Mutating a helical minibinder against a CULT domain

The starting design was a 64-residue minibinder with two helices joined by a loop, and it had no reliably predicted placement on its target, a CULT domain-containing protein from Filarioidea. All structures were computed, and a model's score for the interface, rather than any experiment, judged each variant's effect on binding.

Target sequence: MLVGGARSGSWSGSRAKGGDVVSSNILIDIQVYHRYMYLLWLMCYVVLTVPAGSMTLLCRNCGHSIVKGSALTNEKSAKAIRSYNMSILGRNQLVQVFENAVPEKFDVITASTAELELTGKSHIADTWWPNYEWTVCICPRCGFHLGWSFQSGNIQAKVHKSFVGLVLDYLISEGYVNVMTWVPQFGDG

Starting binder sequence: MARSPELRRLLDRYLDLQYEGQEYFSRIPDDEADSPEVQRLREVRRREMREAREEYMRELRRER

Mutations always refer to the binder. Each variant was built from and compared with the parent, the best design up to that point.

The first variant paired Y19Q in helix 1 with R61Y in helix 2, and it was inferior by the score. One helix lost an aromatic ring and the other gained one, but neither design had a dependable pose, so contacts could not explain the result.

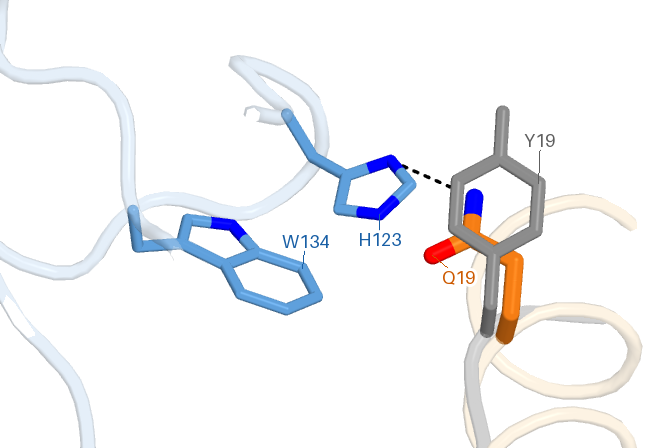
Y19Q beside target His123 and Trp134, with the old side chain gray, the new one orange and target residues blue. Dashes in these pictures mark polar contacts in a single prediction; only those that persist from model to model count as bonds in the text.

R3Y, near the N terminus, together with Q22K in helix 1, was predicted to be damaging. The pair removed a positive charge from the tail and added one to the helix, while the binder's placement stayed uncertain.

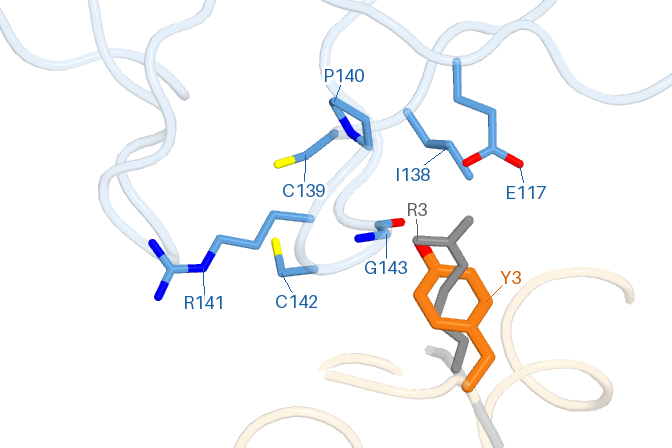
R3Y with target Glu117 and the stretch from Ile138 to Gly143.

Introducing a lysine into each helix, through E23K and L60K, gave a variant inferior by the score. One mutation reversed a charge and the other replaced a hydrophobic side chain. No trustworthy interface emerged.

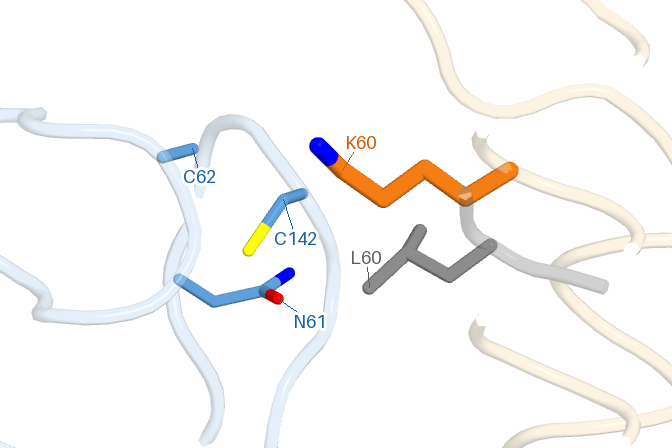
L60K with target Asn61, Cys62 and Cys142.

Y14H, E23L and R53K were together predicted to be damaging. They shrank a ring, removed an acid and exchanged one basic group for another, again without settling the binder on the target.

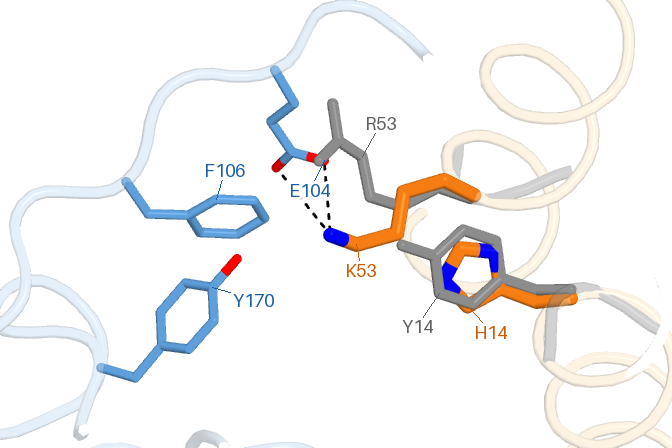
R53K and Y14H with target Glu104, Phe106 and Tyr170, the old binder superimposed on the new pose.

Y56I and M57V, adjacent in helix 2, were inferior to the parent by the score. Both installed branched aliphatic side chains, but the pose remained too uncertain to interpret. The starting design was still the parent.

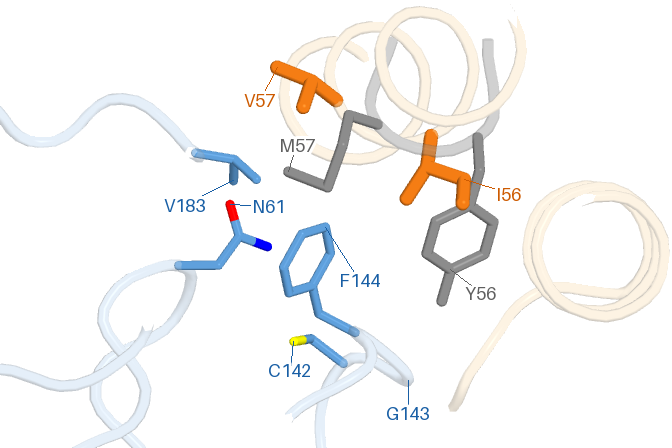
Y56I and M57V with target Asn61, Cys142, Gly143, Phe144 and Val183.

The combination of L7H, Q18Y and M57V was predicted to be strongly advantageous, and it became the parent. The binder now had a well-defined pose. In helix 1, Tyr18 packed against target Trp134, Val136, His145 and Trp148 and hydrogen-bonded to Trp148, while His7 formed a hydrogen bond with the backbone of target Cys142. In helix 2, Val57 rested on target Phe144.

Tyrosine plausibly suited this largely aromatic pocket because it offers a broad ring, which glutamine lacks, along with a polar tip. No mutation was tested alone, however, and M57V had already appeared in an inferior variant, so the gain belonged to the set.

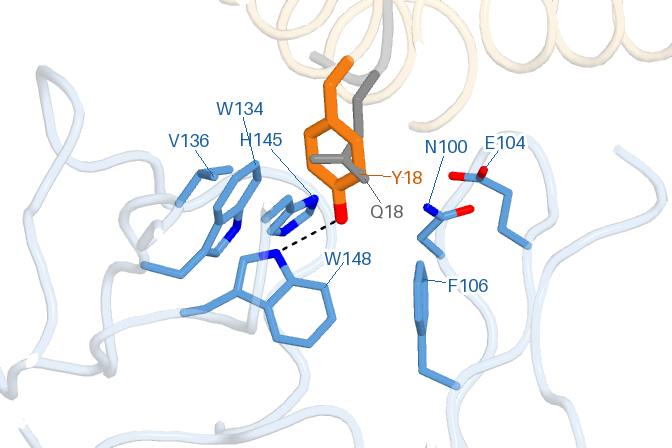
Q18Y among target Trp134, Val136, His145 and Trp148.

L11H, Y14F and R46L made a variant far inferior by the score. His11 kept leucine's contact with target Ile138 and added a hydrogen bond to the backbone of Gly143. Leu46 touched target Pro103 as well as Val102, which arginine had already reached. Phe14 still lay against target His145 but, lacking a hydroxyl, could not hydrogen-bond to it. Elsewhere, binder Tyr19 lost its hydrogen bonds to target Thr119 and the Val136 backbone. The new contacts apparently did not repay the disruption along helix 1.

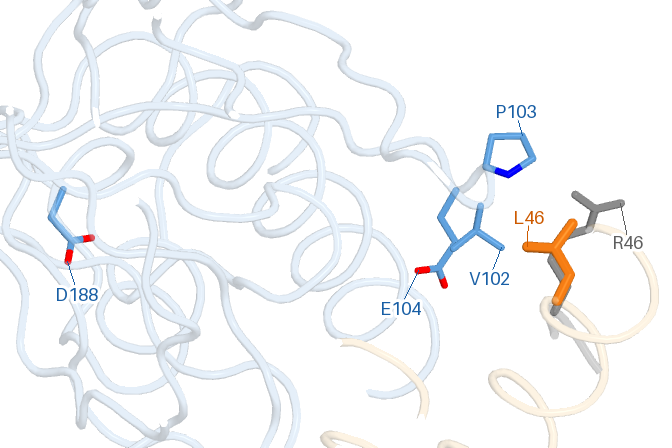
R46L with target Val102, Pro103, Glu104 and Asp188.

Heavy damage was predicted for R3L, Y19L and R50W. Arg3 had formed a salt bridge with target Glu117 and hydrogen bonds to the backbone of Cys139 and Pro140, whereas leucine merely leaned on Cys142. Leu19 retained packing on target His123 and Trp134 but gave up tyrosine's bonds to Thr119 and the Val136 backbone. Position 50 made no lasting contact with either side chain. Binder His7 also lost its hydrogen bond. The likely lesson was that hydrophobic bulk could not replace polar groups with well-placed partners.

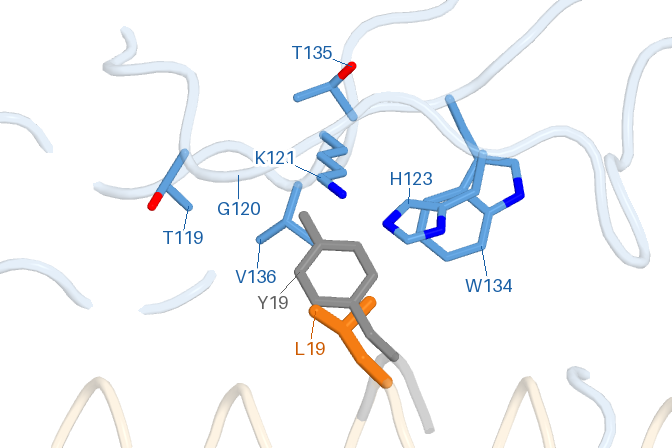
Y19L with target Thr119, His123, Trp134 and Val136.

Y14F with F25Y, which removed a hydroxyl from one helix 1 ring and added one to another, was inferior by the score. The hydrogen bond to target His145 disappeared again. Phe25 had packed on target Ala101 and Val102, but tyrosine reached only Ala101, and binder Arg42 also lost its packing on Val102. Both variants carrying Y14F had now fallen short, which suggested, without isolating it, a role for that hydroxyl.

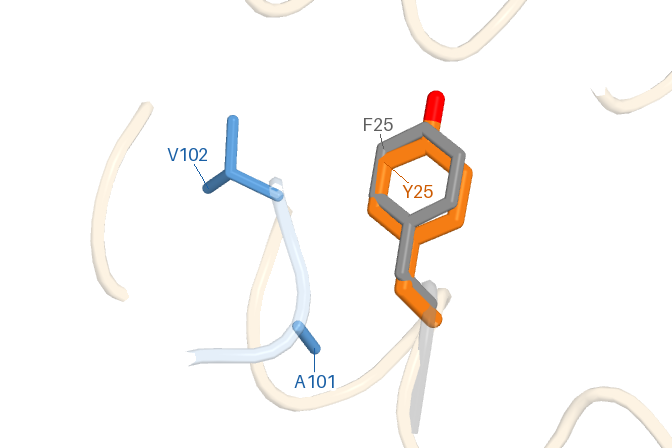
F25Y beside target Ala101 and Val102.

F25M and R53L were predicted to be severely damaging. In the parent, Phe25 covered target Ala101 and Val102, and Arg53 in helix 2 lay against target Phe144 and Tyr170. After the mutations, the binder could no longer be placed with confidence. Arginine's long chain and flat, charged head suit aromatic surfaces, so shortening it may have mattered, but flexible methionine at position 25 could also have been responsible.

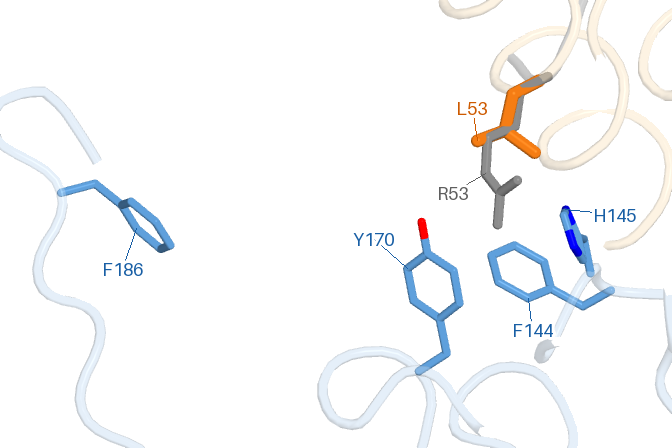
R53L with target Phe144, His145, Tyr170 and Phe186.

L11V and Y56A, each a move to a smaller side chain, proved superior by the score and were carried forward. Position 11 shifted its packing from target Ile138 to Gly143. Tyr56 had packed on target Gly143 and Phe144 and bonded to the Gly143 backbone, while alanine made no persistent contact. Meanwhile, binder His7 gained packing on target Cys142, and Tyr18 gained a hydrogen bond to Asn100. Removing bulk may have let the helices settle better around this target loop, although the direct contacts alone did not explain the gain.

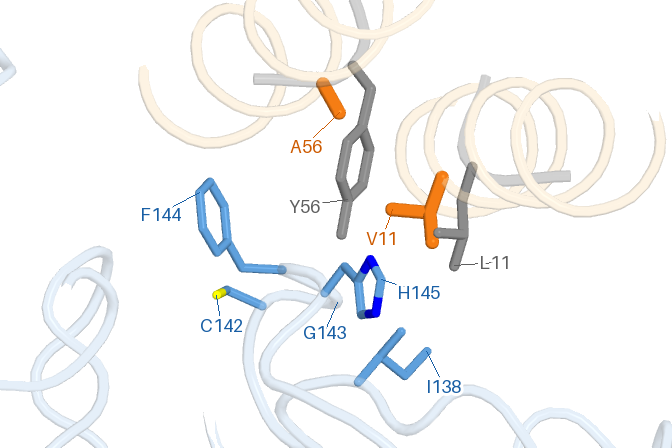
Y56A and L11V with target Ile138, Cys142, Gly143, Phe144 and His145.

A variant bearing F25L, R42K and M49I was markedly inferior by the score. Leu25 preserved the packing on target Ala101 and Val102. Lys42 still touched Val102 but lost arginine's hydrogen bonds to the backbone of both residues. Ile49 kept methionine's contact with target Val102 but no longer reached Glu104. Farther away, binder Tyr18 and Tyr19 lost their bonds to target Asn100 and Thr119, respectively, hinting at a wider shift in the fit.

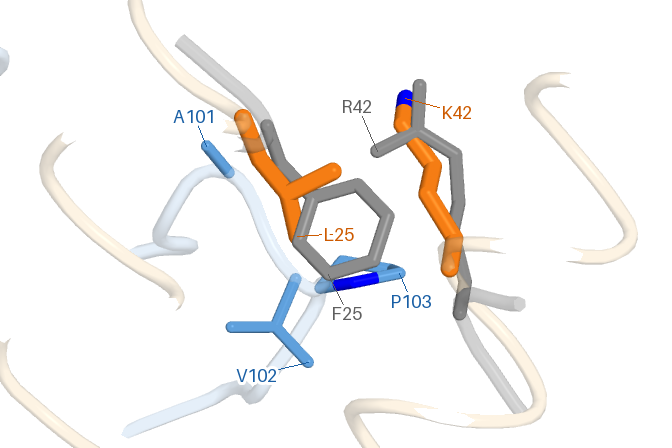
R42K and F25L with target Ala101, Val102 and Pro103.

F25L, this time with A56I and L60H, was predicted to be advantageous, and the variant became the parent. Leu25 again covered the same residues as phenylalanine. Ile56 reached target Phe144, which alanine had not. Leu60 had touched only target Cys142, whereas histidine also met Asn61 and Cys62, and its polar ring may have suited that partly polar patch. Binder Arg53 gained a salt bridge with target Glu104, though Tyr18 lost its bond to Asn100.

Isoleucine at position 56 and leucine at 25 had both appeared in inferior variants, so a residue's value evidently could not be read from a single combination.

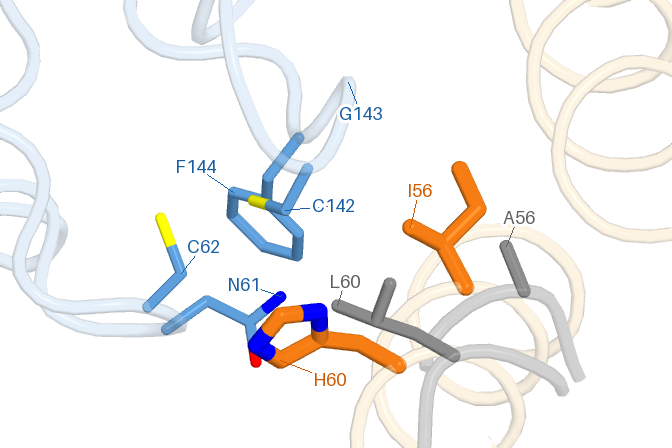
L60H and A56I with target Asn61, Cys62, Cys142, Gly143 and Phe144.

For L15H and Q22M, both in helix 1, the prediction was strongly damaging. Leu15 had packed on target Thr119 and Val136. Histidine added a hydrogen bond to Thr119 but lost the valine. Met22 stayed against target Asn100 and Trp134 and touched Ala101, yet could not reproduce glutamine's hydrogen bond to the Ala101 backbone. The pair probably mismatched both sites, putting a polar ring where nonpolar packing had served and a nonpolar chain where an amide had.

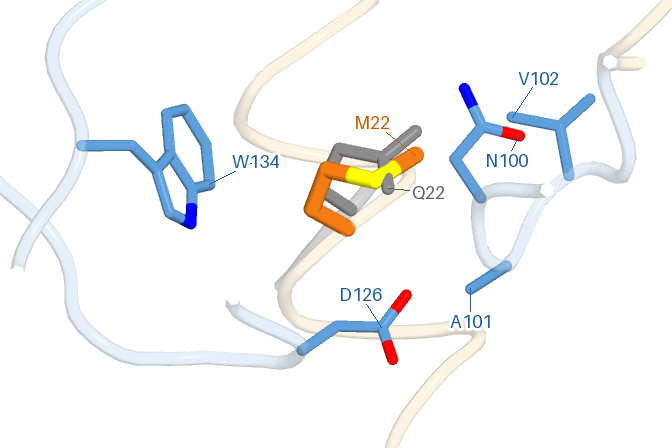
Q22M with target Asn100, Ala101, Val102 and Trp134.

Y18L, S26K and I56V left the design far inferior by the score. The predicted pose became unreliable. Before the mutations, Tyr18 had filled the pocket around target Trp134 and Trp148, Ile56 had rested on Phe144, and Ser26 had only grazed Ala101, Ala125 and Asp126. Leucine offers neither a ring nor a hydroxyl, making Y18L the leading suspect, especially as the pose had first appeared when Tyr18 was introduced. The other mutations could not be excluded.

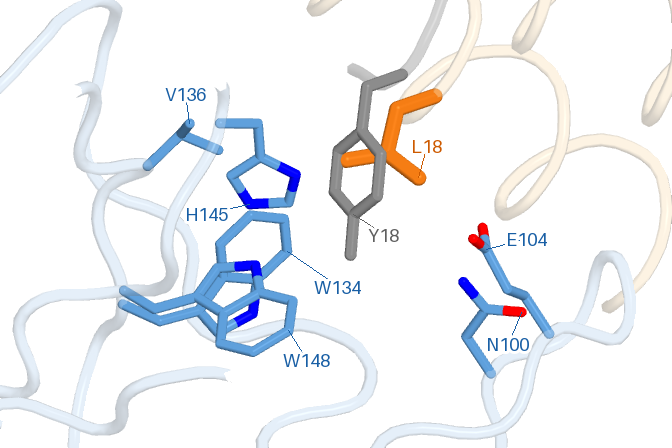
Y18L among target Trp134, Val136, His145 and Trp148.

D34G, R42K and E54Q were predicted to be tolerated, with essentially no change, and the parent was retained. Position 34 in the connecting loop and position 54 in helix 2 made no stable target contact before or after. Lys42 again kept its packing on target Val102 while losing the backbone hydrogen bonds, and binder Arg64 no longer sat near the like charge of target Arg141. Those bonds therefore seemed dispensable here, unless another change offset their loss. By inference, M49I or the particular combination better explained the earlier drop involving R42K.

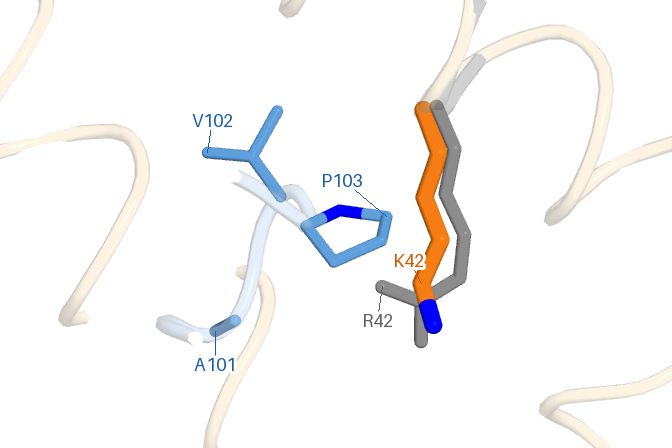
R42K with target Ala101, Val102 and Pro103.

The best design was thus the parent established by F25L, A56I and L60H. Relative to the start, it carried L7H, L11V, Q18Y, F25L, Y56I, M57V and L60H. It was far superior by the score and had a confidently predicted interface.

Final binder sequence: MARSPEHRRLVDRYLDLYYEGQEYLSRIPDDEADSPEVQRLREVRRREMREAREEIVREHRRER

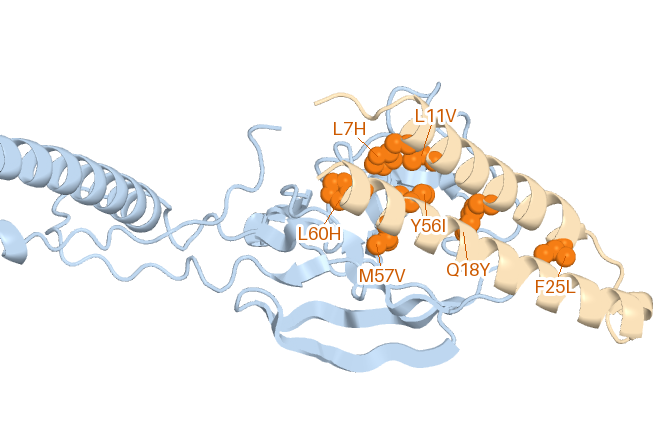
The final complex, with the target pale blue, the binder pale orange and side chains that differ from the start shown as orange spheres.

The predictions favored a binder centered on tyrosines that both packed and hydrogen-bonded: Tyr18 in the target pocket of Trp134, Val136, His145 and Trp148, flanked by Tyr14 at target His145 and Tyr19 at target Thr119 and Val136. Nearby, they favored nonpolar Leu15 against target Val136, the amide of Gln22 at the Ala101 backbone, and leucine or phenylalanine at position 25 over Ala101 and Val102.

Around target Cys142 to Phe144, the preferred binder side chains were histidines at 7 and 60, a compact valine at 11, and branched aliphatics at 56 and 57. Arg3 and Arg53 supplied positive charge for target Glu117 and Glu104, respectively, and Met49 also reached Glu104. Binder positions 34, 42 and 54 appeared more forgiving. Although every mutation was tested in combination, the predictions argued against stripping the ring or hydroxyl from the central tyrosines, replacing paired polar groups with hydrophobic ones, or accepting a new hydrogen bond at the expense of established contacts.